The starting design is a nanobody that sits with all three of its CDR loops against the target, a DUF2188 domain-containing protein from Streptosporangiaceae. Structure-based predictions, rather than experiments, are the source of every pose and binding effect described here.

Target sequence: MSFDRHLADIAREFPQWTIWRSDAGRWWATRHHPLSDTQRDAGCAMTIDADDPAALREQLRDQEGRNDGHEGGAGESEGCTGPDSP

Starting nanobody: DVQLVESGGGLVQPGGSLRLSCAYSGSGSIVIFMDWYRQAPGKERELVAGILLVSSGYADSTNYADSVKGRFTISRDSAKNTVYLQMNSLKPEDTAVYYCNARAVYDYELYNYWGQGTQVTVSS

This is the structural model for those sequences.
């Protein structure tokens, strides 16, 4: 019963990733589809892991898009979501 | 590396049943997904059924192509590192080579592994 509801919540928030736990108890996320060449050239991650669900969410948000809400970031930012197209 | 060995194919009458097995082995990789695909002559390979093998955000993570829902069931036996495809109410349209596919994580990358394929023929 004590299914980890954090997994379900994160999975719902990031439907293009599979959210899973390893035997060692770490939190993992793996994309469903191989990275495109564009994503690979941009340095997008195929799989990420973290110590806890909040850290995993933060990494997932970074992978899916940059928060430019403050603007002015010199780097730019491009999310790693969404293929250019099928 | 992950290695896959399929078995269970054969010739069966329409309305019959078969159970395919895919045993997986290998160290250093974590198999995340196991899927069955099929390819009939002159057609593209298509997904038939899939199952998630790790603890995930949902308690049950199987999926099926519309054409097989209600007739095919994918399942696993983790003690044997084996995934099964139970195929019931078989039709001539199910005739194809069936392939087991594993997607496994090693060193943060996802790799695809394919079995050799097993023939299923549904014919009277």
């Amino acid at each position: 019963m004590s299914f980890d509801r954090h997994l379900a919540d994160i999975a719902r928030e990031f439907p293009q990733w599979t959210i899973w736990r390893s035997d060692a108890g770490r939190w993992w996320a793996t994309r469903h589809h191989p990275l495109s060449d564009t994503q690979r050239d941009a340095g997008c991650a195929m799989t990420i892991d973290a110590d806890d669900p909040a850290a995993l969410r933060e990494q997932l948000r970074d992978q899916e898009g940059r928060n430019d809400g403050h603007e002015g970031g010199a780097g730019e930012s491009e999310g790693c979501t969404g293929p250019d197209s099928p | 590396d992950v290695q896959l060995v399929e078995s269970g194919g054969g010739l069966v009458q329409p309305g019959g049943s078969l159970r395919l097995s895919c045993a997986y082995s290998g160290s250093g990789s974590i198999v995340i997904f196991m899927d069955w695909y099929r390819q009939a002559p002159g057609k593209e390979r298509e997904l038939v059924a899939g199952i998630l093998l790790v603890s995930s955000g949902y308690a049950d993570s199987t999926n099926y192509a519309d054409s097989v829902k209600g007739r095919f069931t994918i399942s696993r036996d983790s003690a044997k590192n084996t995934v099964y495809l139970q195929m019931n109410s078989l039709k001539p349209e199910d005739t194809a080579v069936y392939y087991c596919n594993a997607r496994a994580v090693y060193d943060y990358e996802l790799y695809n592994y394919w079995g050799q394929g097993t023939q299923v023929t549904v014919s009277s």

Residues are numbered sequentially along each chain, not by an antibody scheme. In CDR1, Ile30 and Ile32 lean on the target's Trp20, and Phe33 on its Thr18. From CDR2, Leu52 and Val54 meet target Thr18 and Trp20 respectively, while Ser55 and Gly57 form backbone hydrogen bonds with Arg21 and Ile19 of the same strand. In CDR3, Arg103 hydrogen-bonds to the backbone of target His32, Val105 touches target Thr30, and Leu110 covers target Thr30 and Met46. The binder's Tyr108 lies against target Trp28, Thr47 and Asp49, hydrogen-bonding to Thr47 and Asp49.

The first step is Gly57Pro in CDR2, and predicted binding is improved. Glycine offers a backbone hydrogen bond to target Ile19. Proline, which has no amide hydrogen, gives up that bond but sets its ring against target Phe3, Leu7, Ala8 and Ile19. The new nonpolar contact, perhaps helped by a stiffer loop, seems to outweigh the loss. Pro57 is carried forward.

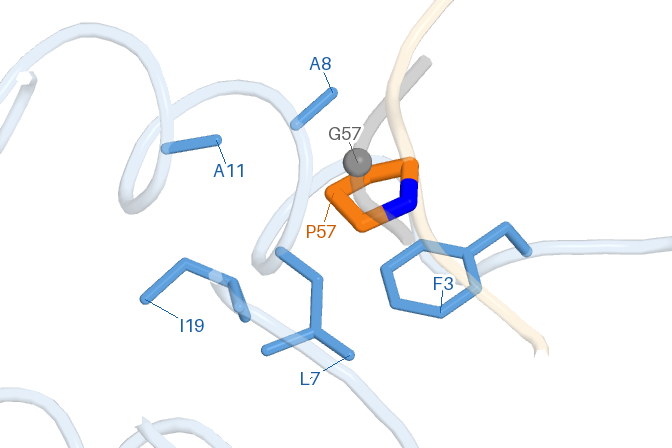
Gly57Pro beside target Phe3, Leu7, Ala8 and Ile19, with the old side chain gray, the new one orange and target residues blue. These views use one predicted model apiece and draw its polar contacts as dashes; the discussion ignores those that don't recur across predictions.

Ser55Ala, also in CDR2, leaves predicted binding essentially unchanged. Both residues make the same backbone hydrogen bond with target Arg21, so the serine hydroxyl appears to add little. The best design so far keeps its serine.

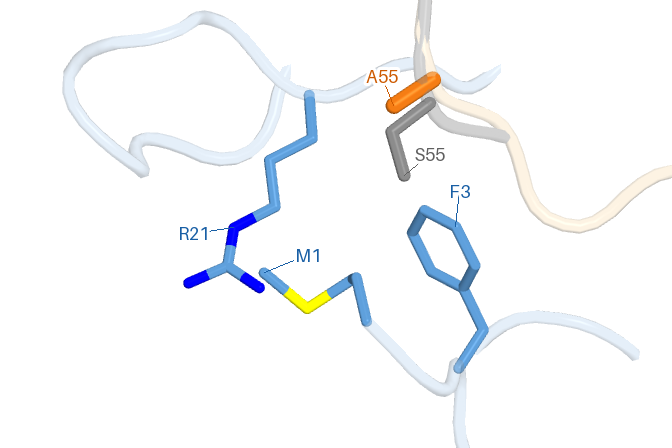
Ser55Ala with target Met1, Phe3 and Arg21.

For Ile30Met in CDR1, the predicted effect is neutral. Methionine rests on target Trp20 just as isoleucine does, suggesting that the indole accepts either a branched or a flexible nonpolar partner. Ile30 stays.

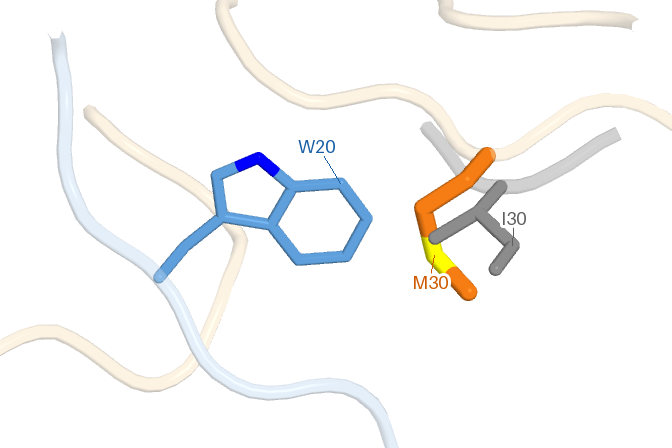
Ile30Met next to target Trp20.

Ile30Val/Pro57Lys/Tyr108Gln, with a mutation in each loop, is computed to be very unfavorable. The variant cannot be placed reliably, so only the old contacts guide us. Valine shortens a partner of target Trp20, lysine brings charge to the nonpolar patch around target Leu7, and glutamine removes the ring lying on target Trp28. Any of these could be responsible.

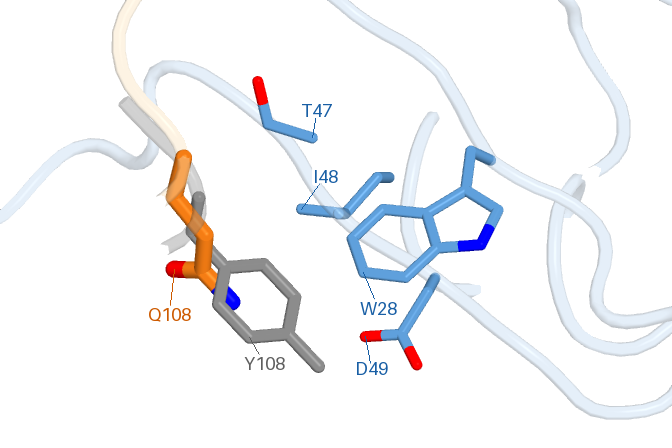
Tyr108Gln with target Trp28, Thr47 and Asp49.

With Pro57Arg alone, predicted binding is sharply reduced. Arginine forms a salt bridge with target Asp4 but gives up proline's contacts with Phe3, Leu7, Ala8 and Ile19. The neighboring binder residue, Tyr58, gains target Leu7 while losing Thr18 and a hydrogen bond to the backbone of Trp17. An exposed ion pair competes with water, and here it seems poor compensation for snug nonpolar packing.

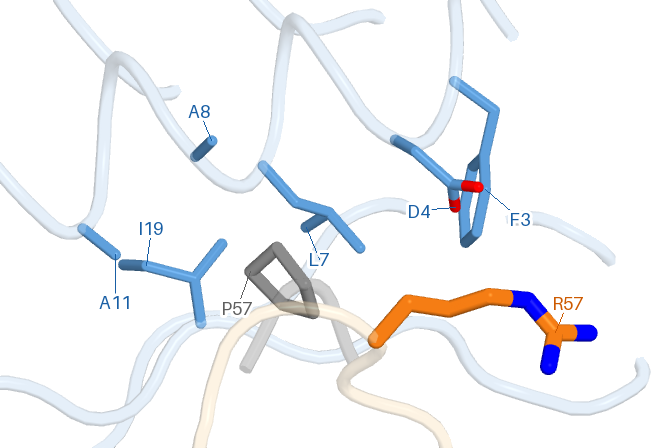
Pro57Arg among target Phe3, Asp4, Leu7 and Ile19.

The CDR3 mutation Leu110Arg is expected to give a much weaker binder. Leucine covers target Thr30 and Met46, whereas the arginine variant finds no dependable placement. A plausible reading is that this largely nonpolar surface cannot repay the cost of stripping water from a charged group.

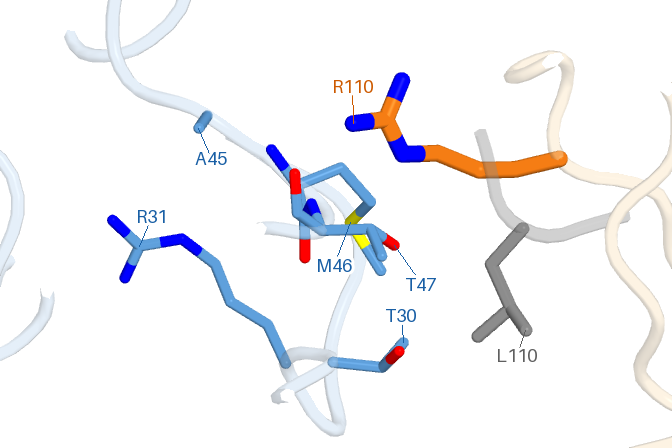
Leu110Arg, laid onto the earlier design's pose, near target Thr30, Arg31 and Met46.

The next step, Phe33Leu/Ser55Val/Leu110Ile, has a strongly negative predicted effect. Val55 keeps the backbone bond to target Arg21, and Ile110 still meets target Thr30 and Met46, but Leu33 does not hold phenylalanine's contact with target Thr18. Elsewhere, binder Leu52, Pro57 and Tyr58 lose target Thr18, Ile19 and Ala11 respectively, while binder Ile30 gains Trp28 and Val105 gains Trp20. CDR2 seems to sit less well, though no single mutation can be blamed.

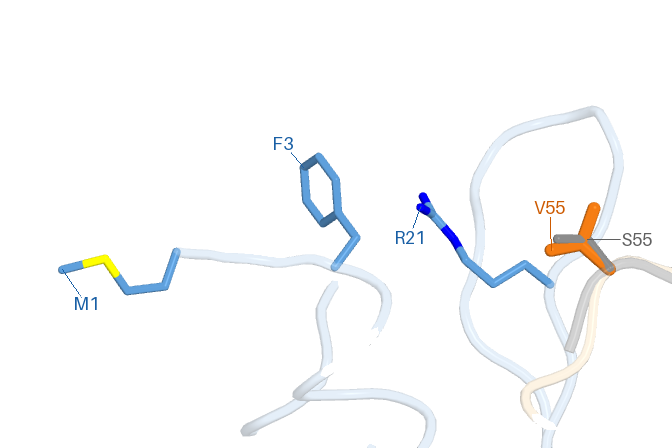
Ser55Val with target Met1, Phe3 and Arg21.

Phe33Tyr/Pro57Arg/Leu110Ile is computed to be highly unfavorable. No trustworthy pose shows how the added hydroxyl fares near target Thr18, or the altered branching near target Met46. Arg57 is costly on its own and may be explanation enough.

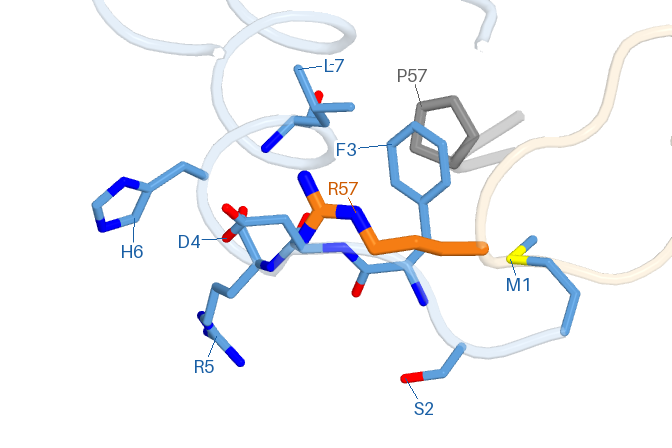
Pro57Arg, laid onto the earlier design's pose, near target Phe3, Asp4 and Leu7.

Ser55Asn/Ser56Met/Leu110Tyr is expected to be a stronger binder. Asn55 retains the backbone bond to target Arg21 and now also nestles against that residue. Ser56 only grazes the target, whereas Met56 reaches across its Thr18 and Trp20. Tyr110 covers target Thr30 and Met46 with a broader, still uncharged side chain.

The surroundings adjust as well. Binder Phe33 and Leu52 release target Thr18, Pro57 trades target Ala8 for Asp4, Tyr58 gains target Leu7, and Ile30 gains target Trp28. Fuller coverage of the strand is a likely benefit, but this step cannot apportion the credit. All three mutations join Pro57 in the best design so far.

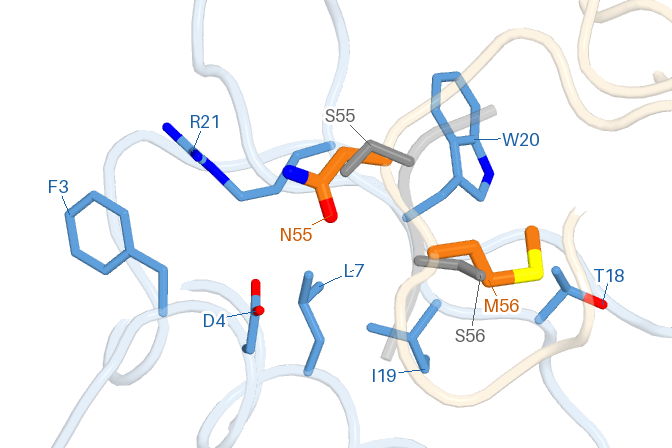
Ser55Asn and Ser56Met along target Thr18, Ile19, Trp20 and Arg21.

Predicted binding is greatly reduced by Tyr58Ile in CDR2. Tyrosine lies against target Leu7, Ala8, Ala11 and Ile19, between helix and strand, and hydrogen-bonds to the Ile19 backbone. The isoleucine variant has no convincing pose. Nonpolar character alone seems insufficient without tyrosine's reach and hydroxyl.

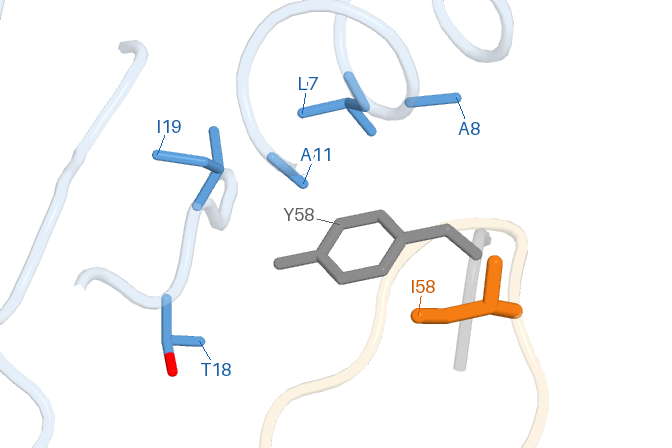
Tyr58Ile with target Leu7, Ala8, Ala11 and Ile19.

Val105Tyr, in CDR3, has a large negative predicted effect. In the best design so far, the compact valine touches target Thr47. The tyrosine variant cannot be positioned with confidence, and crowding by the larger ring is a reasonable guess at the cause.

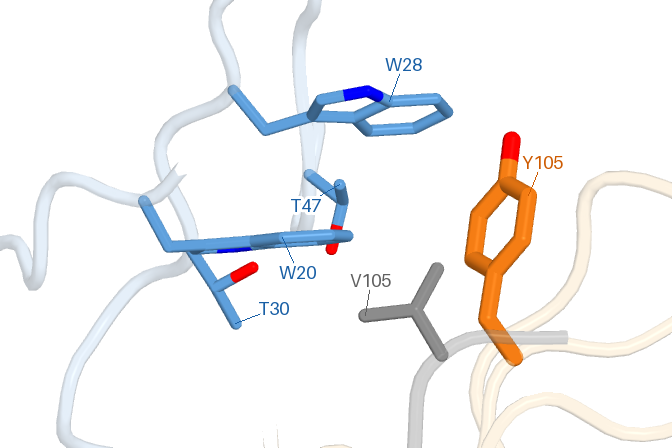
Val105Tyr near target Trp20, Trp28, Thr30 and Thr47.

Asn55Ser/Tyr108Phe/Glu109Ile is expected to be a far weaker binder. Serine undoes the asparagine that rests on target Arg21, phenylalanine lacks the hydroxyl that probably bonds to target Asp49, and isoleucine cannot make the salt bridge that Glu109 forms with target Arg40. The binding geometry is uncertain, and these costs cannot be separated.

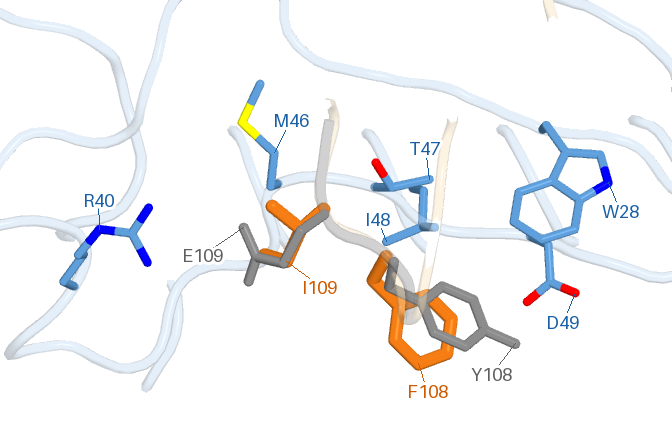
Tyr108Phe and Glu109Ile, laid onto the earlier design's pose, with target Trp28, Arg40, Thr47 and Asp49.

For Asn55Ser/Met56Leu/Tyr108Met, predicted binding is heavily reduced, with no reliable pose. Beyond the return to serine, leucine puts a shorter, branched chain where methionine spans target Thr18 and Trp20. Met108 offers neither a ring for target Trp28 nor a hydroxyl for Asp49. Keeping these positions hydrophobic is apparently not enough in this combination.

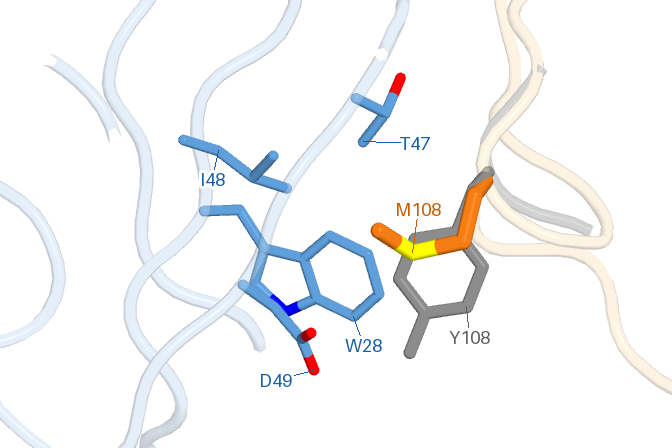
Tyr108Met, laid onto the earlier design's pose, beside target Trp28, Thr47 and Asp49.

Asn55Leu/Tyr108Leu/Glu109Tyr is computed to be strongly unfavorable. The leucines remove polar groups near target Arg21 and Asp49, and Tyr109 removes the negative charge facing target Arg40. Lost polar pairing could account for the result, but the model gives no secure arrangement in which to check.

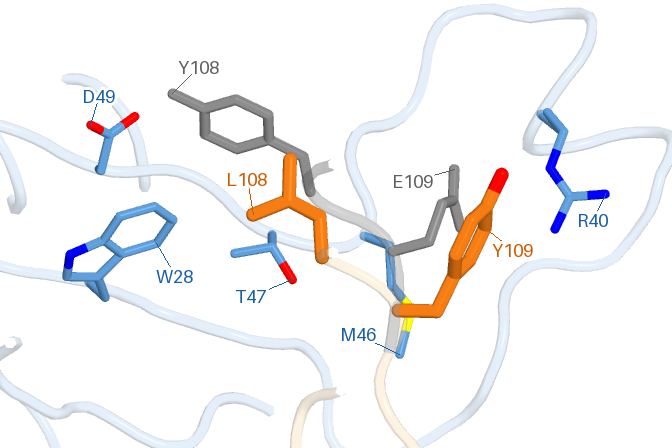
Tyr108Leu and Glu109Tyr with target Trp28, Arg40, Thr47 and Asp49.

The predicted effect of Tyr58Trp/Tyr108Trp/Tyr110Asp is steeply negative, and the pose is unresolved. Tryptophan keeps aromatic character but is bulkier and places its hydrogen-bond donor differently, which may not suit the sites at target Ile19 and Asp49. Asp110 puts a charge against target Thr30 and Met46. Together with the arginine result, this is consistent with that patch disfavoring either sign of charge, though aspartate is not tested alone.

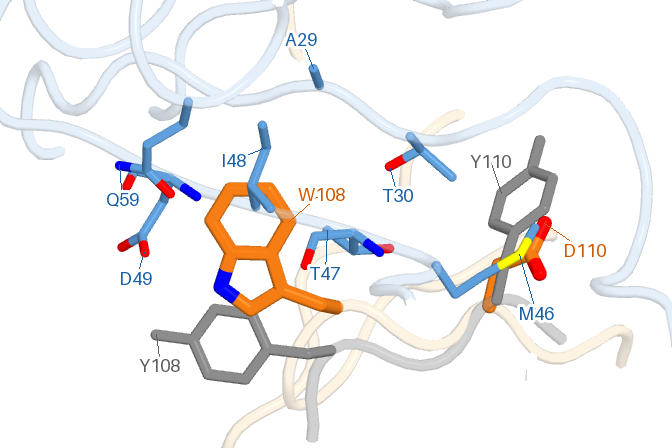
Tyr108Trp and Tyr110Asp, laid onto the earlier design's pose, near target Thr30, Met46, Thr47 and Asp49.

With Asn55Phe/Tyr58Phe/Glu109Asp, the design is expected to be a much weaker binder. Phe55 keeps the backbone bond to target Arg21 but now lies against target Asp4 and Leu7, while binder Pro57 loses Asp4. Phe58 lacks the hydrogen bond to target Ile19 and contacts Ala8 and Arg12 instead of filling tyrosine's site. The shorter Asp109 loses the salt bridge to target Arg40 and merely brushes Met46 and Thr47. Even conservative replacements can forfeit specific contacts, although their separate costs are unknown here.

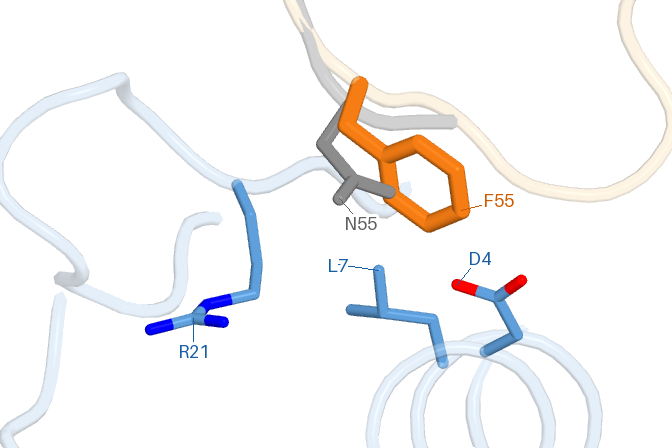
Asn55Phe with target Asp4, Leu7 and Arg21.

Val54Phe, in CDR2, is computed to be very unfavorable. Valine sits against target Trp20, and the phenylalanine variant settles into no clear pose. Aromatic stacking is conceivable, but binder Ile30, Ile32 and Met56 also gather around this tryptophan, so there is probably too little room.

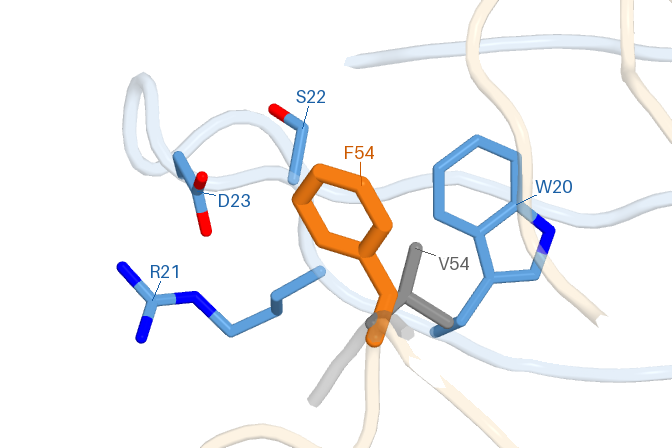
Val54Phe, laid onto the earlier design's pose, beside target Trp20, Arg21 and Ser22.

Under Asn55Leu/Tyr58Leu/Tyr108Trp, predicted binding is drastically reduced. Leu55 drops the amide beside target Arg21, Leu58 cannot supply a side-chain hydrogen bond to target Ile19, and Trp108 changes the ring fitted against target Trp28 and Asp49. Without a credible pose the cause stays open, though the loss of Tyr58 echoes the isoleucine result.

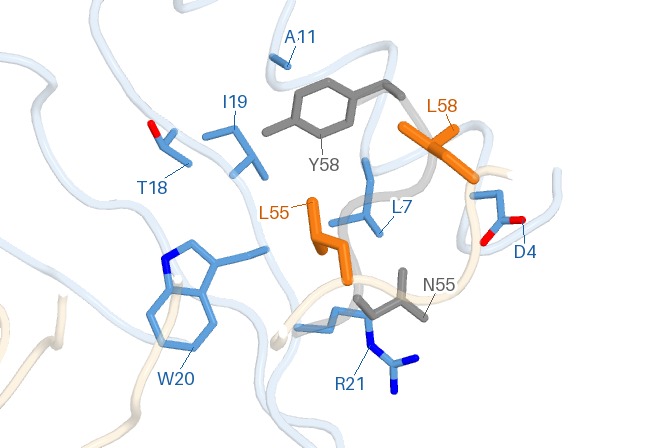
Tyr58Leu and Asn55Leu with target Leu7, Ala11, Ile19 and Arg21.

Met56Ser restores the starting residue at that position, and its predicted effect is strongly negative. Serine is too short to reproduce methionine's span across target Thr18 and Trp20, and the variant has no well-defined placement. This isolates Met56 as important in the present background, perhaps because binder Phe33 and Leu52 no longer cover Thr18. It does not tell us what Asn55 or Tyr110 adds.

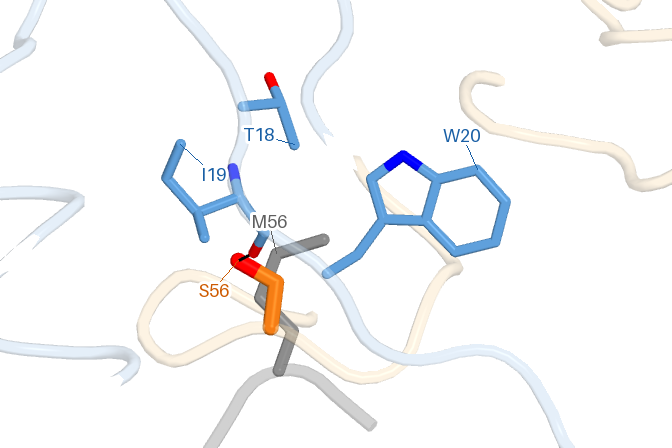
Met56Ser next to target Thr18, Ile19 and Trp20.

The overall best design carries Ser55Asn/Ser56Met/Gly57Pro/Leu110Tyr. Its predicted binding is greatly improved over the start, and its modelled interface is of moderate confidence.

Final nanobody: DVQLVESGGGLVQPGGSLRLSCAYSGSGSIVIFMDWYRQAPGKERELVAGILLVNMPYADSTNYADSVKGRFTISRDSAKNTVYLQMNSLKPEDTAVYYCNARAVYDYEYYNYWGQGTQVTVSS

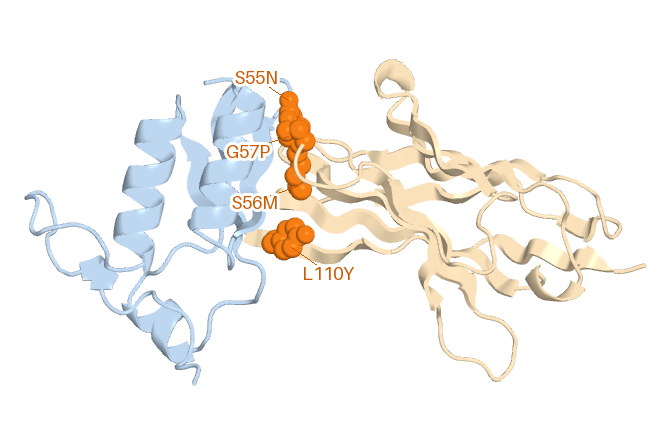
The whole final complex, with the target pale blue, the binder pale orange and the side chains that differ from the start as orange spheres.

For this target, the predictions favor a close-fitting CDR2 along the strand from Thr18 to Arg21 and the adjacent helix. That means a long nonpolar methionine at binder position 56 across target Thr18 and Trp20, a compact proline at 57 beside target Leu7, and a tyrosine at 58 that both packs against the helix and hydrogen-bonds to target Ile19. Position 55 contributes a backbone bond to target Arg21, with asparagine in the best design. Aliphatic side chains at binder positions 30, 32 and 54 surround target Trp20.

In CDR3, the predictions favor a small valine at 105 and an uncharged, bulky leucine or tyrosine at 110 over target Thr30 and Met46. They also support keeping Tyr108 against target Trp28, Thr47 and Asp49, and Glu109 within reach of target Arg40, although these two are only ever changed alongside other mutations. The changes to avoid, by the same predictions, are charge at 57 or 110, large rings at 54 or 105, shrinking Met56, and replacing Tyr58.